# An antibody Fv against a polymer-forming cytoskeletal protein

The target is a polymer-forming cytoskeletal protein from Alphaproteobacteria, or possibly one domain of it. The site spans several strands and their neighbouring loops, mixing charged side chains, exposed backbone and a small hydrophobic patch, and extends onto the C-terminal tail.

Target sequence: MATSETGKKLVVGKDICLSGEITACDTLVVEGQVEASLQGSRVFEVAECGDFKGNVEIEIAEIRGRFEGELVANSRLIIRRSGIATGNIRYRELEIEQGGRISGSVEVLPETGEGSPKESTEGT

Starting antibody: VH: EVQLLESGGGLEQPGGSLRLSCVVSGFTISDYNLNWVRQAPGKGLEWVAIIWGLSGVTYHADSVKGRFTISRDDSKNTLFLQMNNLRAEDTAVYYCTTRFLGRGGKKGDFWGQGTLVTVSS VL: DIVMTQSPLSLPVSPGEPASISCRSTQSLLAIGLNFLDWYLQKPGQSPQLLIYLASNRYSGVPDRFSGSGSGTYFTLKISRVEAEDFGVYYCVQTLQNLLTFGQGTKLEIK

Modelled complex:
Amino acid sequence: MATSETGKKLVVGKDICLSGEITACDTLVVEGQVEASLQGSRVFEVAECGDFKGNVEIEIAEIRGRFEGELVANSRLIIRRSGIATGNIRYRELEIEQGGRISGSVEVLPETGEGSPKESTEGT
Amino acid sequence: EVQLLESGGGLEQPGGSLRLSCVVSGFTISDYNLNWVRQAPGKGLEWVAIIWGLSGVTYHADSVKGRFTISRDDSKNTLFLQMNNLRAEDTAVYYCTTRFLGRGGKKGDFWGQGTLVTVSS
Amino acid sequence: DIVMTQSPLSLPVSPGEPASISCRSTQSLLAIGLNFLDWYLQKPGQSPQLLIYLASNRYSGVPDRFSGSGSGTYFTLKISRVEAEDFGVYYCVQTLQNLLTFGQGTKLEIK
Repeated sequence: MATSETGKKLVVGKDICLSGEITACDTLVVEGQVEASLQGSRVFEVAECGDFKGNVEIEIAEIRGRFEGELVANSRLIIRRSGIATGNIRYRELEIEQGGRISGSVEVLPETGEGSPKESTEGT
Repeated sequence: EVQLLESGGGLEQPGGSLRLSCVVSGFTISDYNLNWVRQAPGKGLEWVAIIWGLSGVTYHADSVKGRFTISRDDSKNTLFLQMNNLRAEDTAVYYCTTRFLGRGGKKGDFWGQGTLVTVSS
Repeated sequence: DIVMTQSPLSLPVSPGEPASISCRSTQSLLAIGLNFLDWYLQKPGQSPQLLIYLASNRYSGVPDRFSGSGSGTYFTLKISRVEAEDFGVYYCVQTLQNLLTFGQGTKLEIK
């Protein structure tokens, strides 16, 4: 058995095409072409030459290449200068560099301490 | 006000079962990832399991795989931990907690008070 | 699994003095330019509370005397001037994986 020193990380290299459902993955790095569902991952990275199409639920996403589909970033979505994210995009925080693009349906996810109807009655 | 209230702890024999509950108010549990974390008496913190809010995907620590199951009931806004085939090493205070990952200093780190599980013959 | 090792395990300090706690991981916690390491404080009889997230960011309401630094496999939490409310057990935790792994804890106690 290999050591557990590396996390559960999947790298889809340049010129590789992958399709299907990806599970039990802490980090996905897309340098090639992927059409898939990804759920329950901590880090999602689409490299500059990468192209991802599908449905993604993750904590933090960094897009340097192309994303198309449905994306839920439970904490943060980072769009770099060459990044393009298109589709139904939901996040709690957005970081977008000059040149990055995001389009389609864009929505901010609810917070527990801010904007919540229940918490506004308790705050000072 | 956000509140996480655990219950269901108690004394049990090895091989027995318990079901822990965590009733959540102040946010909708399906919008967030939730954990169980435990702490044996006089010891440090140990992660047990996580359930992802939207997808419902779960992961469990190797030490509890096949014995414990994290789940939730969205209609009751309640998180559960089903604990089967209990062992003495499962003796601990069990916390339900949110999985926080930095969001510009916004609040999101919430822990329950803990519920004690004791496993002894 | 990523193993987290804290030093020291016990740190006696007088109020008003500085304190420094280190945390080492068996794997790099750096991904996408972020270090996936948090610091928690557990005061006696209380649940843990978050102090520092992503290595260096103070959580809401945490005083300026707390600071975190480090990258990759080695991280430090510093308290510039220990206050009475700072005593308790400090934990580092890697958050890169769905599986969380905590350090053993460092008990900060009055000298």

Residues are numbered sequentially along each chain, not by an antibody scheme. All structures and binding effects here come from computation, and none has been measured in a laboratory.

## The aromatic residues of CDR-H2

The first mutant combines heavy-chain W52N and G102Y. Trp52 lies across target Gly40, Ser41, Glu57, Ile58 and Glu59, while Gly102 only grazes the target. Predicted binding with this pair worsens sharply. Neither new side chain makes more than glancing contact, so losing the broad indole surface is a likely cause.

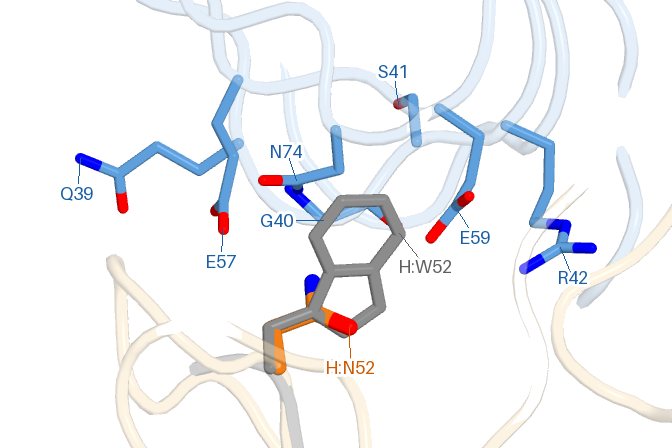
Heavy-chain W52N near target Gly40, Ser41 and Glu57, with the old side chain gray, the new one orange and target residues blue. Throughout, dashed lines are the polar contacts of just the one model drawn; only those that persist from model to model count as bonds in the text.

Heavy-chain W52K and Y59L replace that same tryptophan and a tyrosine that rests on target Ala24 and Gly40, hydrogen-bonding to the Gly40 backbone. If both are introduced, binding is expected to weaken greatly. Lys52 forms a salt bridge with target Glu59 but sits near the like-charged Arg42, and Leu59 hardly reaches the surface. The new ion pair apparently cannot replace two aromatic rings.

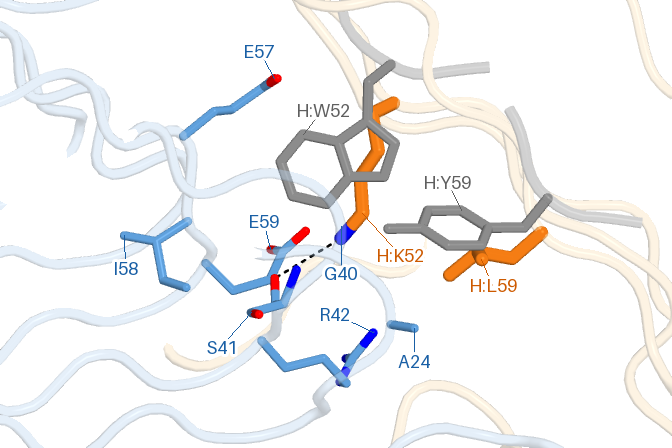
Heavy-chain W52K and Y59L beside target Ala24, Gly40, Arg42 and Glu59.

Heavy-chain Y59N changes only the tyrosine over target Ala24 and Gly40. Its computed affinity, set against the starting design, comes out far behind. The mutant cannot be placed reliably on the target, so its contacts are unknown, but the result suggests that Tyr59 provides substantial support here.

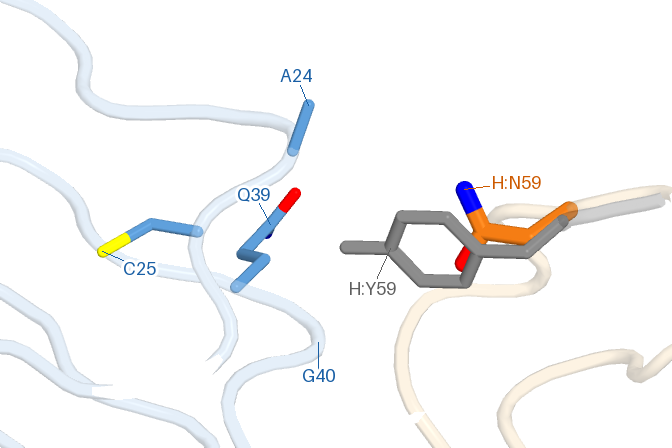
Heavy-chain Y59N, overlaid on the earlier design's pose, near target Ala24, Gln39 and Gly40.

## CDR-L1 and CDR-H1

Light-chain Q27H and I32D alter two separate contacts. Gln27 hydrogen-bonds to the target's N-terminal backbone, and Ile32 nestles against target Val43, Glu45, Ile60 and Glu62. For this mutant, predicted affinity falls steeply, and no dependable pose emerges. Aspartate plausibly suits neither the hydrophobic patch nor its flanking glutamates, although Q27H may contribute.

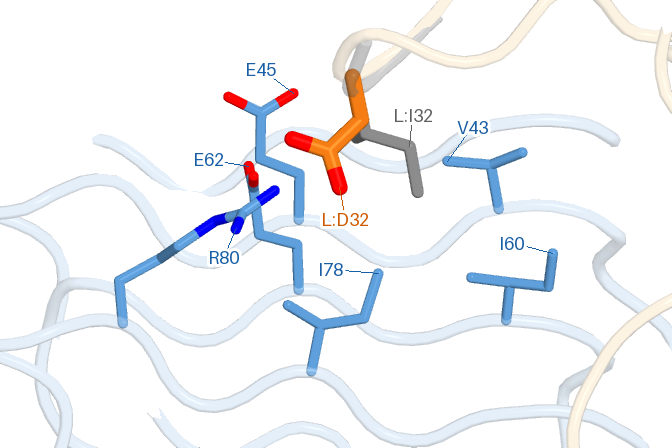
Light-chain I32D, overlaid on the earlier design's pose, among target Val43, Glu45, Ile60 and Glu62.

Heavy-chain Y32R replaces a ring that contacts target Arg92, Glu111 and Thr112 and hydrogen-bonds to the tail's backbone. In the model, this mutant seems to bind more strongly than the starting design. Arg32 hydrogen-bonds to target Thr112, while heavy-chain Leu54, Val57 and Lys107 gain contacts. These adjustments may outweigh the repulsion from nearby target Arg92. Y32R is carried forward.

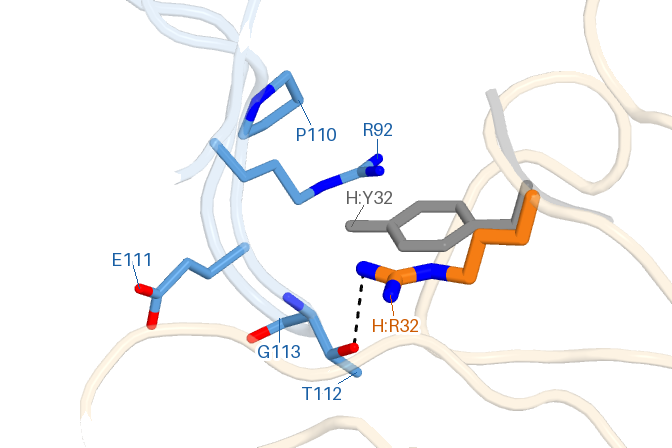
Heavy-chain Y32R beside target Arg92, Glu111 and Thr112.

## The loops around target Asp26 and Gly40

Heavy-chain Y59T comes with light-chain Q97E. Tyr59 now hydrogen-bonds to the backbone of target Ala24, Gln39 and Gly40, and Gln97 touches target Gly7 and Asp26. Modelled binding with these substitutions worsens greatly, leaving no trustworthy pose. Threonine lacks the tyrosine's reach, and glutamate may be repelled by Asp26.

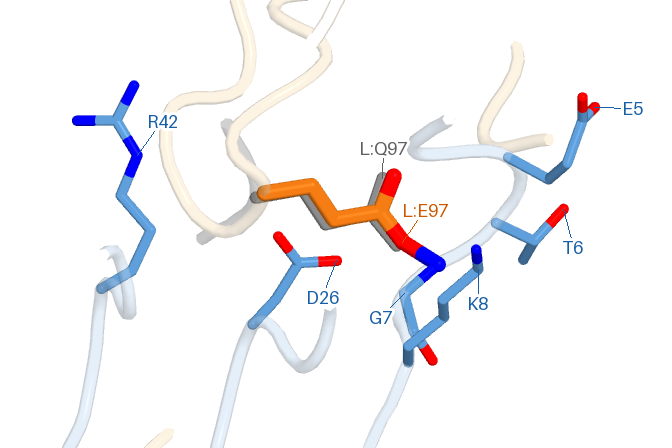
Light-chain Q97E near target Gly7, Asp26 and Arg42.

Heavy-chain G53Y and light-chain A31L enlarge two small residues: Gly53 skims target Glu57, and Ala31 sits on target Val43. If both are introduced, binding is predicted to weaken. Tyr53 reaches target Asn74 and Leu31 adds target Thr27, while heavy-chain Arg32 trades packing on the tail for a hydrogen bond to its backbone. The contacts do not clearly explain the decline.

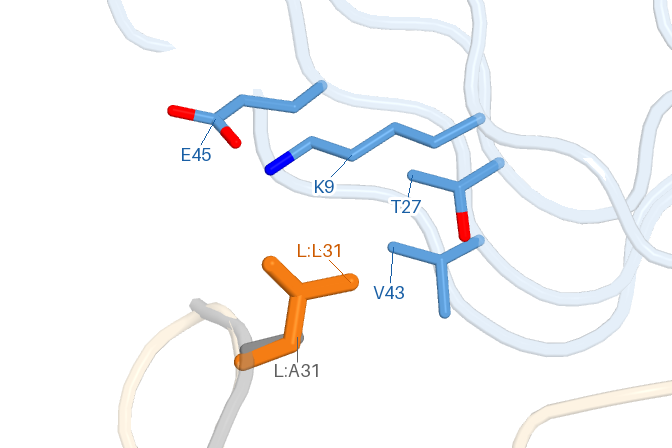
Light-chain A31L beside target Thr27 and Val43.

## The target's tail and the CDR3 loops

Heavy-chain R32H and K107A remove two positive charges. Both old residues contact target Thr112, with Arg32 close to target Arg92 and Lys107 salt-bridged to target Glu114. The mutant's predicted affinity, set against the best design so far, comes out ahead. His32 hydrogen-bonds to Arg92 and still touches Thr112, whereas Ala107 makes no lasting contact. Exchanging repulsion for a hydrogen bond may help, though the two effects cannot be separated. Both substitutions are kept.

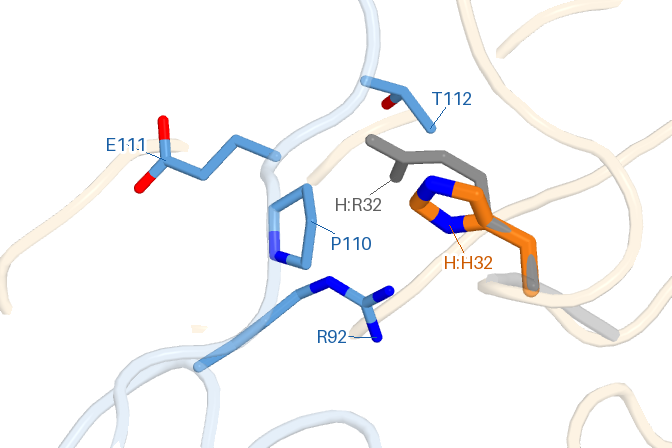
Heavy-chain R32H near target Arg92 and Thr112, with the old binder overlaid on the new pose.

Heavy-chain V57G and light-chain N98G each remove a side chain. Val57 leans on target Gln39, and Asn98 hydrogen-bonds to target Asp26 and the Gly40 backbone. For this mutant, computed affinity falls far below that of the best design so far. Its pose is uncertain, but glycine cannot supply those side-chain contacts and may loosen both loops.

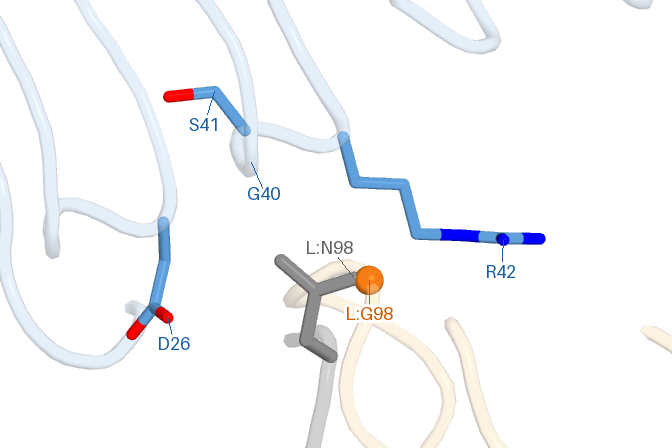
Light-chain N98G near target Asp26, Gly40 and Arg42.

Heavy-chain F100Y and G108K both lie in CDR-H3, where Phe100 rests against target Arg92 and Gly108 has no stable partner. This mutant seems, by prediction, to bind more strongly than the best design so far. Tyr100 retains the Arg92 contact and adds hydrogen bonds to target Glu111 and Thr112, which Lys108 merely brushes. Heavy-chain Gly26 also gains a backbone hydrogen bond with target Gly113. The added hydroxyl is a plausible explanation, but F100Y is not tested alone. Both substitutions are carried forward.

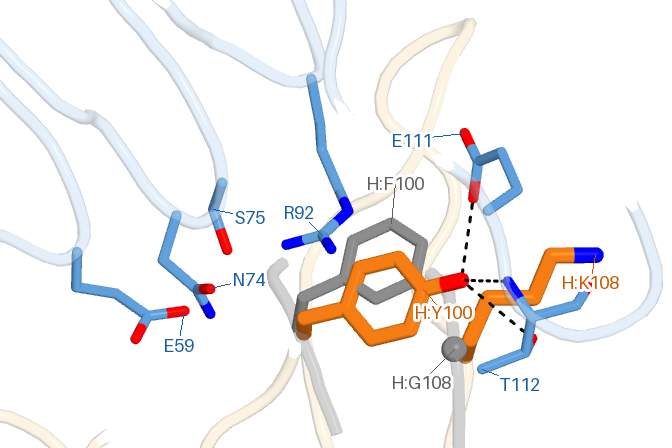
Heavy-chain F100Y and G108K with target Arg92, Glu111 and Thr112.

Next along the loop are heavy-chain L101P and G102S. Leu101 holds target Ser75 through packing and a backbone hydrogen bond, while Gly102 grazes target Glu93 and Glu111. Predicted binding with this pair worsens. Ser102 settles against Glu93, but Pro101 nearly lets go of Ser75, and heavy-chain Tyr100 and Gly104 lose hydrogen bonds. Proline, which is rigid and lacks an amide hydrogen, may distort the loop.

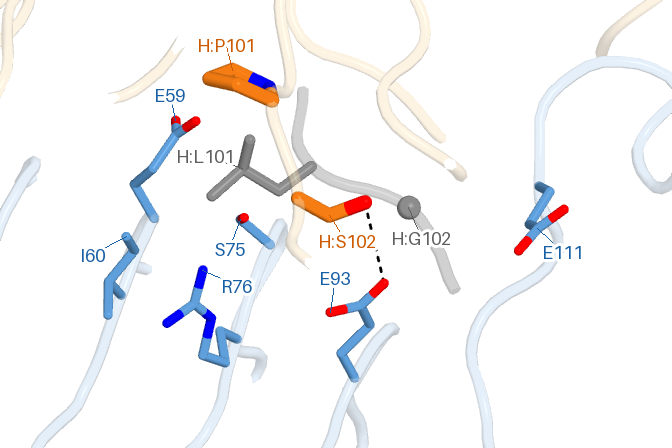
Heavy-chain L101P and G102S near target Ser75, Glu93 and Glu111.

Heavy-chain Y100P replaces the tyrosine spanning target Arg92, Glu111 and Thr112. If it is introduced, binding is expected to weaken. Pro100 makes no persistent contact, which supports a role for the tyrosine, although backbone strain could also matter.

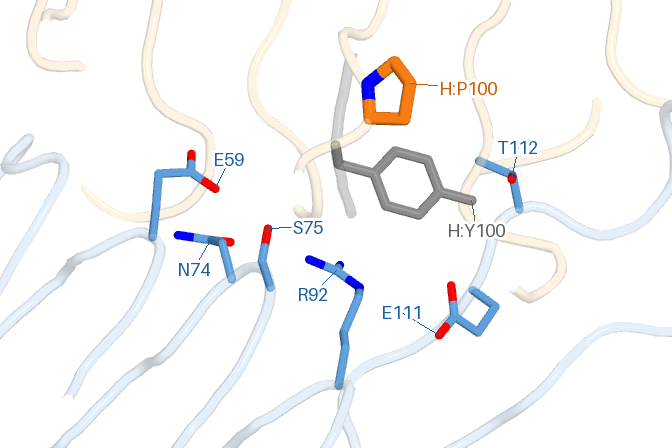
Heavy-chain Y100P beside target Arg92, Glu111 and Thr112.

## The strand surface and its rim

Heavy-chain I50F is paired with light-chain I32L. Ile50 just reaches target Arg42, and Ile32 covers the patch around target Val43 and Ile60. The mutant's modelled affinity comes out far behind the best design so far. Leu32 keeps the same partners and Phe50 presses on Arg42, but heavy-chain Tyr59 loses its hydrogen bonds to the target backbone. The larger ring may displace CDR-H2, though leucine's different branching could also play a part.

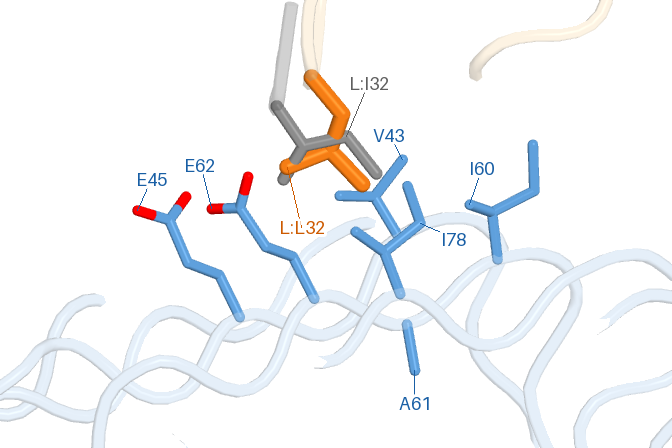
Light-chain I32L among target Val43, Glu45, Ile60 and Glu62.

Heavy-chain T28Y and Y59Q change a threonine with no regular target contact and the tyrosine over target Ala24 and Gly40. For this mutant, predicted affinity stays about level. Gln59 disengages, while Tyr28 lies along target Gly115, Ser116 and Pro117. New packing on the tail may offset the loss, or glutamine may be better tolerated than the earlier replacements. Neither substitution is kept.

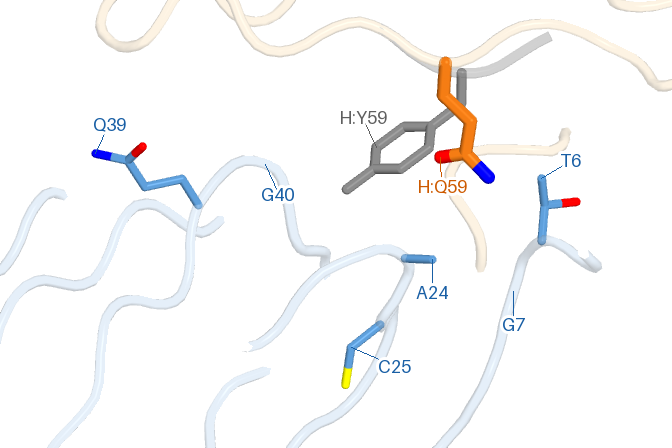
Heavy-chain Y59Q near target Ala24, Gln39 and Gly40.

Heavy-chain G105E replaces a glycine that lightly touches target Arg76 and Glu93. In the model, it seems to bind about as strongly as the best design so far. Glu105 finds no steady partner, which probably explains why its charge matters little. The glycine stays.

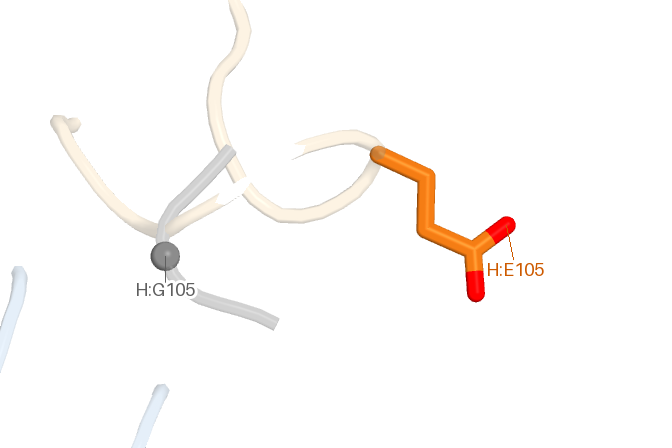
Heavy-chain G105E, with the old binder overlaid on the new pose and no target residue close enough to draw.

Heavy-chain G105L changes the same glycine, alongside light-chain T95I at a threonine that now only skims target Arg42. Computed binding with these substitutions worsens. Leu105 lies against target Arg76, and Ile95 remains marginal. The contacts offer no clear reason for the loss.

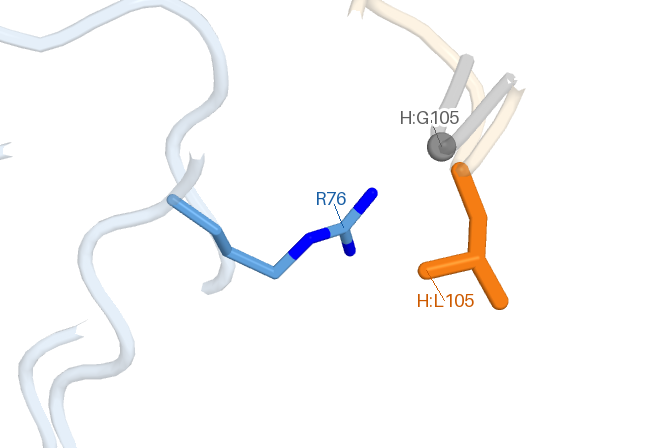
Heavy-chain G105L beside target Arg76.

Heavy-chain H32E and N33S alter neighbours in CDR-H1. His32 hydrogen-bonds to target Arg92 and touches target Thr112, while Asn33 hydrogen-bonds to target Glu59. If both are introduced, binding is predicted to weaken. Glu32 forms a salt bridge with Arg92 but leaves Thr112, and Ser33 loses the bond to Glu59. Those losses may outweigh the attraction.

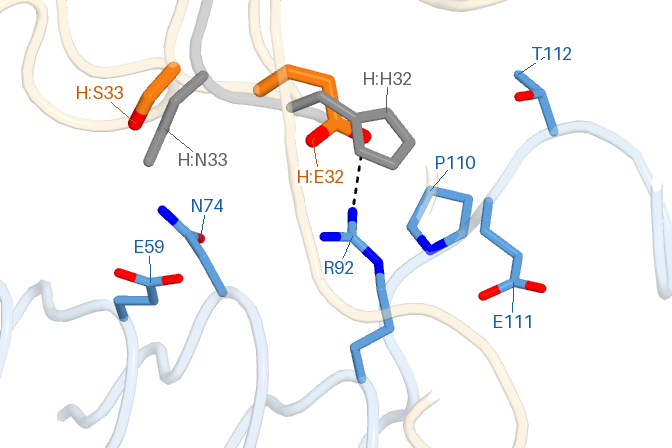
Heavy-chain H32E and N33S near target Glu59, Arg92 and Thr112.

## The whole interface

The best design overall carries heavy-chain Y32H, F100Y, K107A and G108K, with the light chain unchanged. It is predicted to bind far better than the starting antibody, and its interface is modelled with confidence.

Final sequence: VH: EVQLLESGGGLEQPGGSLRLSCVVSGFTISDHNLNWVRQAPGKGLEWVAIIWGLSGVTYHADSVKGRFTISRDDSKNTLFLQMNNLRAEDTAVYYCTTRYLGRGGKAKDFWGQGTLVTVSS VL: DIVMTQSPLSLPVSPGEPASISCRSTQSLLAIGLNFLDWYLQKPGQSPQLLIYLASNRYSGVPDRFSGSGSGTYFTLKISRVEAEDFGVYYCVQTLQNLLTFGQGTKLEIK

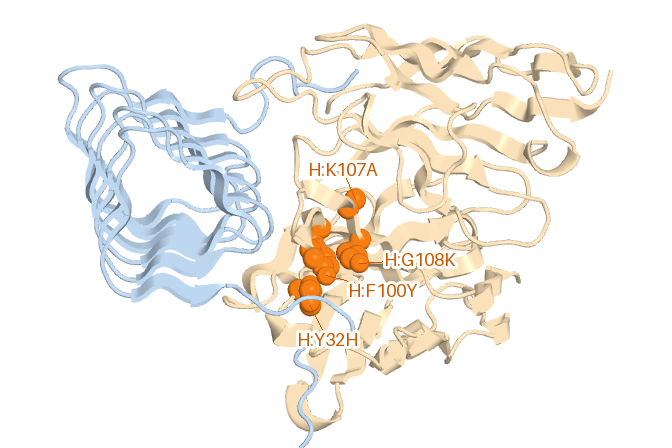
The final complex, with the target pale blue, the binder pale orange and side chains that differ from the start as orange spheres.

At target Arg92 and the tail, the predictions favor rings that can also hydrogen-bond: heavy-chain His32 and Tyr100. Around target Gly40, they favor the broad aromatics of heavy-chain Trp52 and Tyr59, and the only tolerated replacement of Tyr59 is glutamine accompanied by T28Y. Light-chain Ile32 and Phe36 provide hydrophobic cover for target Val43 and Ile60. Light-chain Asn98 and heavy-chain Asn33 supply amide side chains to target Asp26 and Glu59, respectively.

The predictions argue against shrinking these anchors, placing acidic residues beside the target's carboxylates, or putting proline at heavy-chain positions 100 and 101, although much of that evidence comes from paired substitutions. They favor preserving existing packing and hydrogen bonds over adding bulk or a salt bridge at their expense.